User: The target is a bacterial HEPN domain-containing protein.

Target sequence: MRKKLVEEWIYKAEEDFESALYLVKKRKKPIPDVVCFHSQQCIEKYLKAFLVKNSIEPPEIHDLQRLNRLCGDMDKNFNKISDELDILNAYAINFRYPGEKATIEESRESVLVMRKVREFIRRKVGI

Starting nanobody, numbered sequentially along the chain: QVQLVESGGGLVQPGRSLRLSCAASGYGSRIASMAWYRQAPGKQRELVASIGVLGLTYYADSVKGRFTISRDNGKNTVYLQMNSLKPEDTAVYYCNVRFTNYWGQGTQVTVSS

Modelled complex:
Amino acid sequence: MRKKLVEEWIYKAEEDFESALYLVKKRKKPIPDVVCFHSQQCIEKYLKAFLVKNSIEPPEIHDLQRLNRLCGDMDKNFNKISDELDILNAYAINFRYPGEKATIEESRESVLVMRKVREFIRRKVGI
Amino acid sequence: QVQLVESGGGLVQPGRSLRLSCAASGYGSRIASMAWYRQAPGKQRELVASIGVLGLTYYADSVKGRFTISRDNGKNTVYLQMNSLKPEDTAVYYCNVRFTNYWGQGTQVTVSS
């Protein structure tokens, strides 16, 4: 049950991962806000997968820092990714609301940060 | 309290250079995506250049090849080197922490023949 639920969270996170990778390469009509959104969503779901692995019910929130504090209660090494999570949160903020648009360069940085954090969390989950 | 203080503006002739500085304080130890915007009279504020947390830079087409954004993380300062200035670069230049409402007061750049 728990192992299957962890795998389901990772599966959904990987959909966001692949979406961000595909869309960040888009040159005709680039959509960098969407890239930043999927990058943040990938990591949100990875943090939730780690919580489920540790028998913690993932809260229905999008704030990566709040999720990471819960993960940090189980493993203090999650404190090491706090700066990266701030970047992902900040770059994703405009997807939900009209206003300031992310640059293509900011979306590329979001993908790079997502890749680094994804590798960290995958190791913590044991994959 | 986050504070951004711009300096380096002035009146210059076309073809000359200026270097703008933006000193940031109160933002903690975080490295943020930083930007320069400009606003000419009667126009909307426009993004001129930005430098991201990993150092990737963006430039508006109107300034590419002439302007260079950089940062010195040790001084919490962001710079805009403006070369080959044109009258259409005349504007108030603002420093901004991207995706926040943290703005400087602006520094006037006037390019006049």
């Amino acid at each position: 049950m728990r192992k299957k639920l962890v795998e389901e969270w990772i599966y959904k996170a990987e959909e966001d991962f692949e979406s961000a990778l595909y869309l960040v390469k888009k040159r005709k009509k680039p959509i960098p806000d969407v890239v930043c959104f999927h990058s943040q969503q990938c990591i949100e779901k990875y943090l939730k997968a780690f919580l489920v692995k540790n028998s913690i019910e993932p809260p229905e929130i999008h704030d990566l820092q709040r999720l990471n504090r819960l993960c940090g209660d189980m493993d203090k090494n999650f404190n090491k990714i706090s700066d990266e999570l701030d970047i992902l949160n900040a770059y994703a903020i405009n997807f939900r609301y009209p206003g300031e648009k992310a640059t293509i360069e900011e979306s590329r940085e979001s993908v790079l940060v997502m890749r680094k954090v994804r590798e960290f969390i995958r190791r913590k989950v044991g994959i | 309290q986050v504070q951004l203080v711009e300096s380096g503006g002035g009146l210059v002739q076309p073809g000359r250079s200026l270097r703008l500085s933006c000193a940031a304080s109160g933002y903690g130890s975080r490295i943020a995506s930083m930007a320069w915007y400009r606003q000419a009279p009667g126009k909307q504020r426009e993004l001129v250049a930005s430098i991201g947390v990993l150092g990737l830079t963006y430039y508006a087409d109107s300034v590419k090849g002439r302007f260079t954004i950089s940062r010195d993380n040790g001084k919490n300062t962001v710079y805009l080197q403006m070369n080959s200035l044109k009258p259409e670069d005349t504007a108030v230049y603002y420093c901004n922490v991207r995706f926040t409402n943290y703005w400087g007061q602006g520094t006037q750049v006037t390019v006049s023949s």

Advisor: All structures and effects here are computed predictions, and none is confirmed by experiment.

User: The first step is L56D. In the binder's CDR2, Leu56 rests against the target's Glu105 and Glu109, and its backbone hydrogen-bonds to Glu109. What would you expect this to do to binding strength?

Advisor: Probably weaken it greatly. No reliable binding pose emerges, plausibly because aspartate puts a negative charge beside two target glutamates. Leu56 stays.

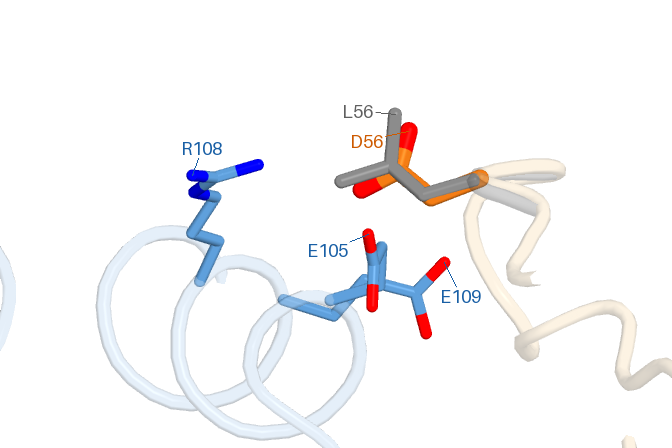
L56D laid onto the earlier pose near Glu105, Arg108 and Glu109, with the old side chain gray, the new one orange and target residues blue. These views use one predicted model apiece and draw its polar contacts as dashes; some don't hold up in repeat predictions, and the text doesn't count them.

User: Ser33 in CDR1 touches the target's Tyr91 and hydrogen-bonds to its Glu106, while Tyr58 in CDR2 lies against its Thr103 and Glu105. How do S33N and Y58D together affect recognition?

Advisor: Predicted recognition suffers badly, with no dependable placement, so both are dropped. Asparagine may crowd the serine's site, or aspartate may repel the target's Glu105.

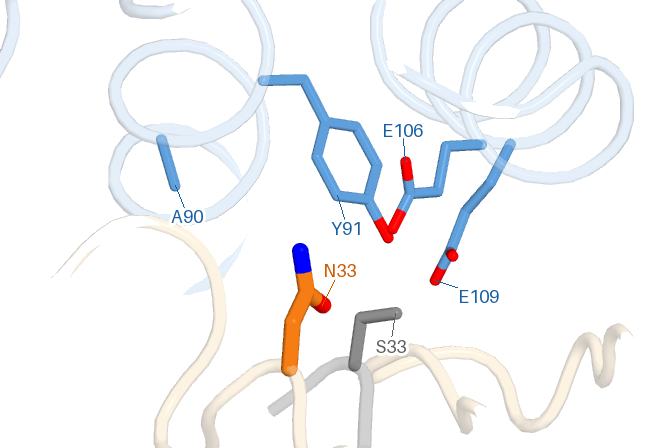
S33N with target residues Ala90, Tyr91, Glu106 and Glu109.

User: Take those same positions plus CDR2's Gly52, which grazes the target's Tyr91 and Glu109. Is S33D, G52A and Y58L an improvement on the best design so far?

Advisor: No, a large predicted setback, again without a credible pose. Aspartate facing the target's Glu106 is one suspect, but the three effects cannot be separated. None is kept.

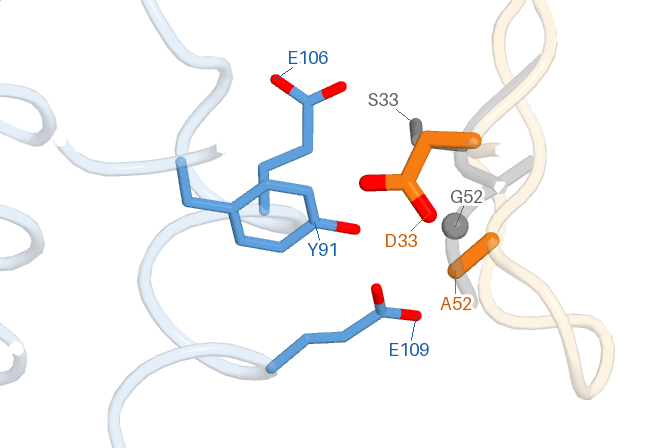
S33D and G52A laid onto the earlier pose, near target Tyr91, Glu106 and Glu109.

User: Val53 in CDR2 sits against the target's Ile87, with backbone hydrogen bonds to its Tyr91 and Glu109. True or false: V53K changes binding very little.

Advisor: False; predicted binding improves, and V53K is carried forward. Lysine still touches the target's Ile87 and forms salt bridges with its Asp83 and Asp86. The binder's Ala32 gains packing, though its Ser33 loses contacts. A long, positive side chain probably helps by reaching the acidic residues beyond the hydrophobic one.

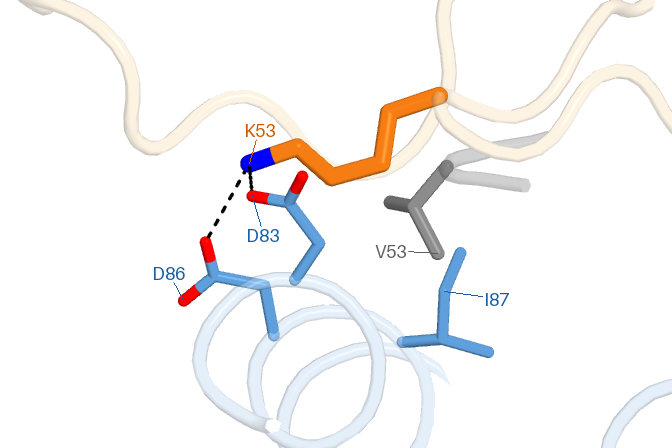
V53K near target Asp83, Asp86 and Ile87, with the old binder laid onto the new pose.

User: Phe99 in CDR3 now nestles against the target's Tyr91, Asn94, Ala102 and Glu106. What should F99T do to binding strength?

Advisor: Probably weaken it sharply. The prediction finds no convincing pose, so Phe99 stays for this step. Threonine cannot reproduce the ring's packing, though that alone need not explain the result.

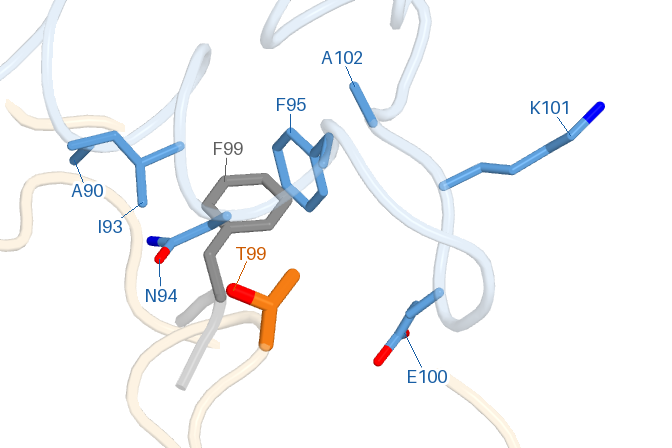
F99T with target residues including Ile93, Asn94, Phe95 and Ala102.

User: Next, F99G removes that ring, alongside R30K and T57A. CDR1's Arg30 only brushes the target's Asp86, and CDR2's Thr57 has no lasting contact. What happens to recognition?

Advisor: Predicted recognition improves, and all three join the best design so far. The new residues make only glancing target contacts: Lys30 with Asp86, Ala57 with Glu105, Gly99 with Asn94 and Phe95. The pose shifts, bringing the binder's Ala32 and Ser33 against the target's Tyr91, with a backbone hydrogen bond from Ala32, while its Lys53 loses the target's Asp83. The ring is evidently dispensable here. Glycine may permit a reseating that threonine does not, but no single replacement can take the credit.

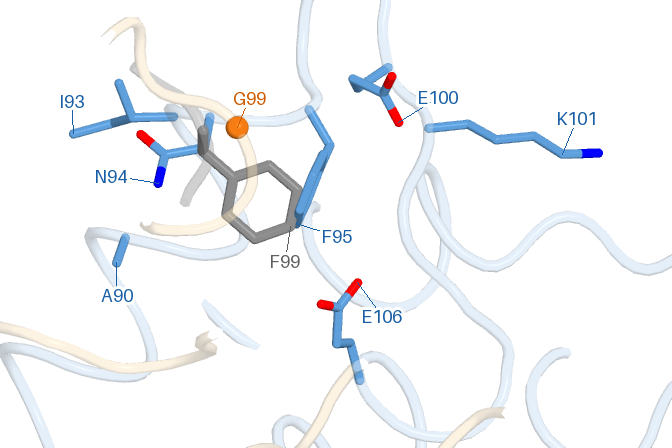
F99G with target residues including Ala90, Asn94, Phe95 and Glu106.

User: Gly52 still skims the target's Tyr91 and Glu109. Leu54, also in CDR2, touches its Glu109 and Leu112 and bonds to Glu109 through the backbone. Does G52K with L54Q beat the best design so far?

Advisor: No, it is predicted to be far worse, with no trustworthy pose, and is discarded. Lysine may not fit at 52 despite the acids nearby, and glutamine is a poorer partner for the target's Leu112.

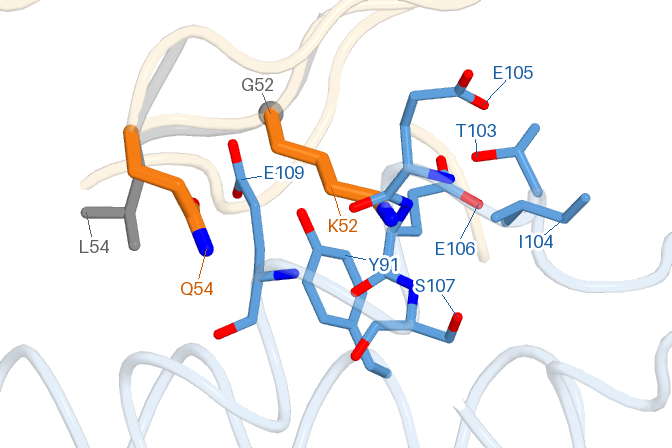
L54Q and G52K laid onto the earlier pose, near target residues including Tyr91, Glu106 and Glu109.

User: Ser29 in CDR1 lightly touches the target's Asp83 and Asp86, Leu54 meets its Glu109 and Leu112, and Gly99 brushes its Asn94 and Phe95. True or false: S29Y, L54H and G99Q together change binding very little.

Advisor: False; predicted binding deteriorates greatly, and none is retained. In a different pose, His54 hydrogen-bonds to the target's Asp83, Gln99 reaches its Asp86 backbone and Ala90, and Tyr29 finds no stable partner. These contacts apparently cannot make up for the original arrangement.

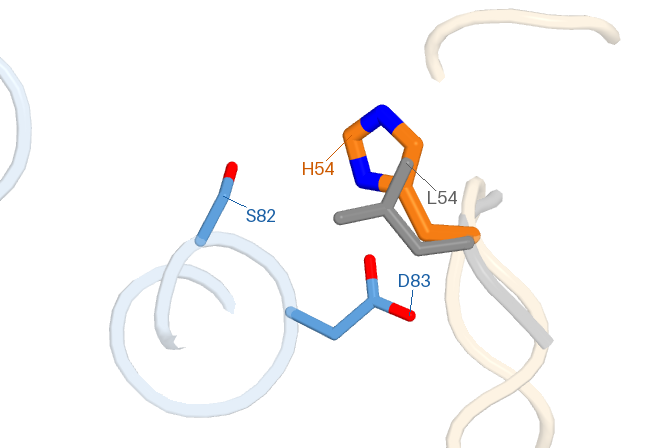
L54H near target Ser82 and Asp83, with the old binder laid onto the new pose.

User: What would you expect from G52A alone, given how lightly glycine touches the target's Tyr91 and Glu109?

Advisor: Probably much weaker binding, so Gly52 stays. Alanine presses on the target's Glu109, and the binder loses backbone hydrogen bonds from Gly55 to that glutamate and from Ala32 to the target's Tyr91. Even a methyl group seems to disturb the fit, consistent with both earlier steps involving this position.

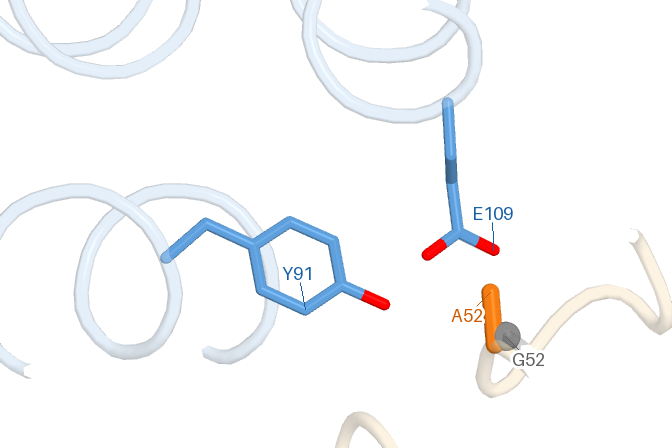
G52A with target residues Tyr91 and Glu109.

User: CDR2's Gly55 makes that backbone bond to the target's Glu109, and CDR3's Thr100 just reaches its Asn94. How does G55D with T100S affect recognition?

Advisor: Predicted recognition suffers heavily, and the pair is rejected. Asp55 scarcely meets the target's Glu109, and Ser100 has no consistent contact. The lost bond and the neighbouring negative charges make G55D the likelier cause, though it is not tested alone.

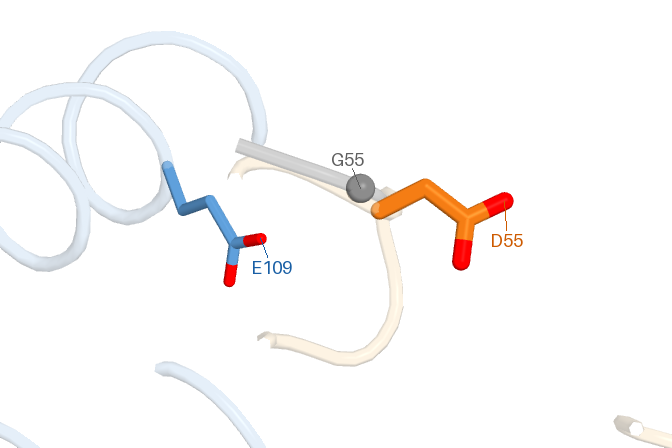
G55D with the target's Glu109.

User: Ala32 in CDR1 lies against the target's Ile87 and Tyr91, with a backbone hydrogen bond to Tyr91. Is A32S an improvement?

Advisor: No, a predicted step backward, so Ala32 remains. Serine keeps the packing against the target's Tyr91 but loses the bond and the Ile87 contact. A hydroxyl probably suits this nonpolar spot less well than a plain methyl.

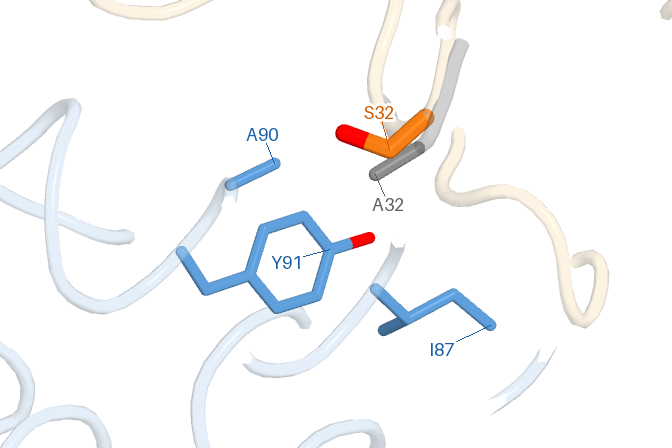
A32S with target residues Ile87, Ala90 and Tyr91.

User: Lys30 grazes the target's Asp86, Ser33 touches its Tyr91 and bonds to its Glu106, and Gly55 bonds to its Glu109. True or false: K30Y, S33R and G55Y together change binding very little.

Advisor: False; predicted binding deteriorates severely, and all are dropped. Tyr30 packs against the target's Asp86, Arg33 forms salt bridges with its Glu106 and Glu109, and Lys53 regains bridges to its aspartates. But Tyr55 loses hold, the binder's Ala32 leaves the target's Tyr91, and Lys53 loses its backbone bond to Glu109. Added charge pairs apparently do not compensate for the close fit.

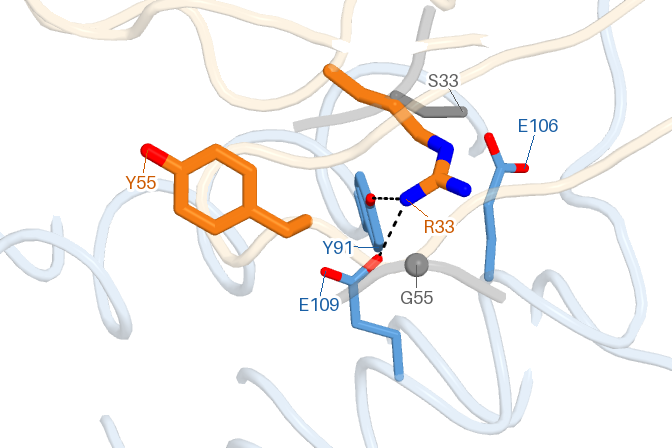
S33R and G55Y with target residues Tyr91, Glu106 and Glu109.

User: Arg98 in CDR3 forms salt bridges with the target's Glu100 and Glu106, rests on its Phe95, and hydrogen-bonds with its Asn94 and Lys101. What should R98Y do to binding strength?

Advisor: Probably weaken it drastically; no reliable pose remains. Neutral tyrosine cannot pair with two glutamates as arginine does, which likely removes an anchor. Arg98 is kept.

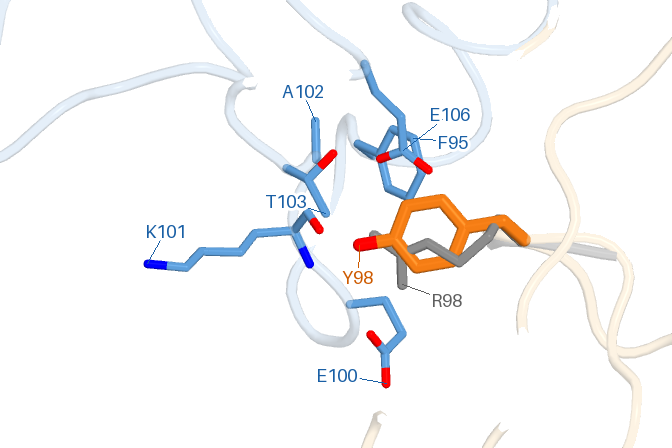
R98Y laid onto the earlier pose, near target residues including Phe95, Glu100, Lys101 and Glu106.

User: Returning to Ala32, against the target's Ile87 and Tyr91, how does A32Y affect recognition?

Advisor: Predicted recognition suffers, so alanine stays. Tyrosine keeps the backbone bond to the target's Tyr91 and spreads over its Asp86, Ile87 and Ala90, but no longer packs against Tyr91. Like serine, it gives up part of alanine's packing, suggesting that this site prefers something small and nonpolar.

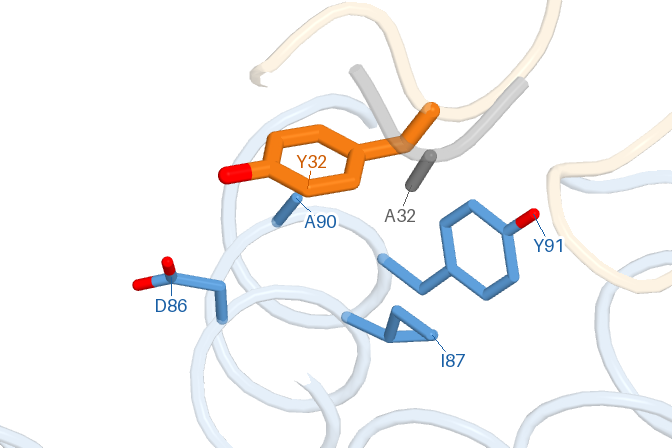
A32Y with target residues Asp86, Ile87, Ala90 and Tyr91.

User: Ser33 packs against the target's Tyr91 and Glu106 and hydrogen-bonds to the latter. Does S33T improve on the best design so far?

Advisor: No, it is a large predicted setback and is not kept. Threonine hydrogen-bonds to both target residues, but stops packing against Tyr91, and the binder's Ala32 loses its backbone bond there. The extra methyl may crowd the site, which fits the poor showing of every larger residue tried at 33.

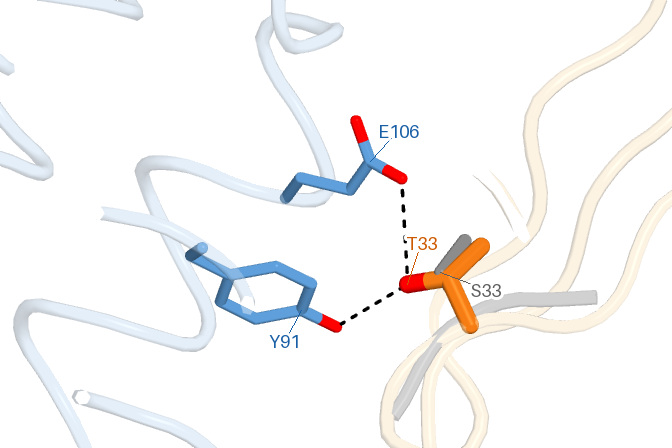
S33T with target residues Tyr91 and Glu106.

User: Ser29 skims the target's Asp83 and Asp86. Lys53 now rests on its Ile87 and bonds through the backbone to its Glu109. True or false: S29G with K53L changes binding very little.

Advisor: False; predicted binding improves, and both are carried forward. Leu53 keeps lysine's contacts, while Gly29 only brushes the target's Asp86. The binder's Lys30 gains a salt bridge with the target's Asp83, and its Leu54 adds packing against the target's Ile87 and Val113. With Lys53 no longer bridging the aspartates, leucine may suit the hydrophobic surface better, though glycine's flexibility could also contribute.

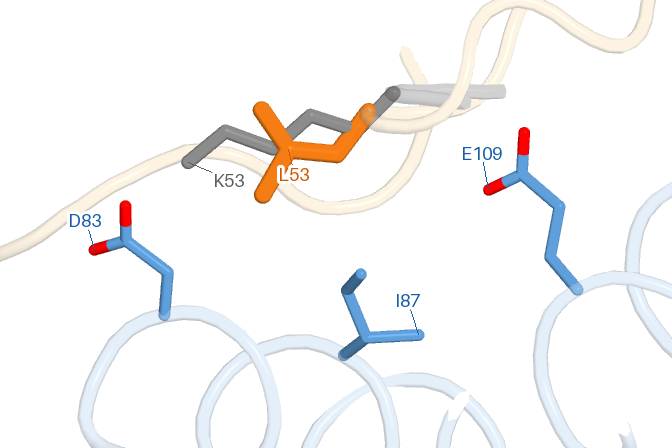
K53L with target residues Asp83, Ile87 and Glu109.

User: Ala57 hardly touches the target's Glu105. What would you expect A57T, restoring the original residue, to do to binding strength?

Advisor: Probably weaken it, so Ala57 stays. Threonine makes the same faint contact, so the contacts do not explain the difference.

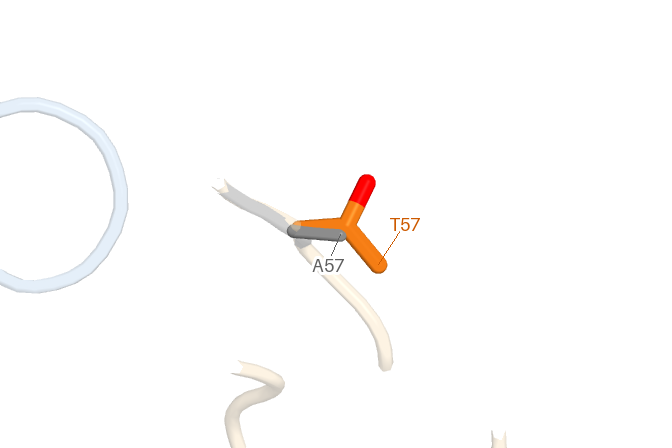
A57T, with no target residue close enough to be drawn.

User: Which design comes out best overall?

Advisor: The one carrying S29G, R30K, V53L, T57A and F99G. It has a confidently modelled interface and is predicted to bind far better than the starting nanobody.

Final sequence: QVQLVESGGGLVQPGRSLRLSCAASGYGGKIASMAWYRQAPGKQRELVASIGLLGLAYYADSVKGRFTISRDNGKNTVYLQMNSLKPEDTAVYYCNVRGTNYWGQGTQVTVSS

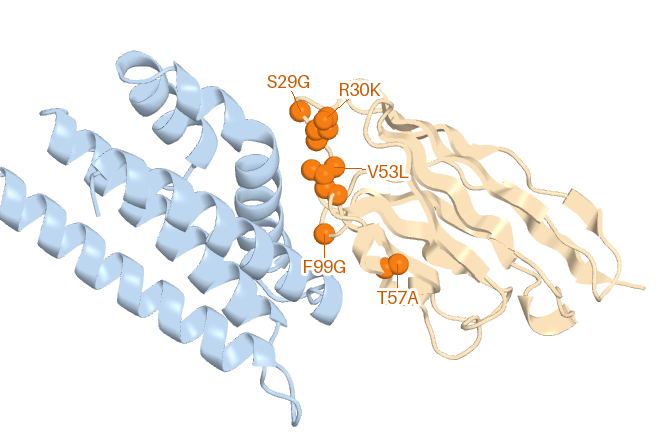
The whole final complex, with the target pale blue, the binder pale orange and side chains that differ from the start as orange spheres.

User: What does this target want from a binder?

Advisor: The predictions favor a close fit against its acidic helical face. The binder's backbone at 53 to 56 hydrogen-bonds to the target's Glu109, supported by glycines at 52 and 55. Leucines at 53 and 54 cover the target's Ile87, Leu112 and Val113, and Leu56 lies along its Glu105 and Arg108. Small residues, Ala32 and Ser33, fit against the target's Tyr91.

Positive charge is favored where it reaches acids without disturbing that fit: Arg98 to the target's Glu100 and Glu106, and Lys30 to its Asp83. The framework's Tyr37 also bonds to the target's Glu100, though it is never varied. Alanine is preferred to threonine at 57, and glycine works at 99 in this combination.

The predictions argue against aspartate near the target's glutamates, added bulk at 32, 33 or 52, and losing Arg98. Polar residues at 54 and larger ones at 55 also look unfavorable, though they appear only alongside other replacements.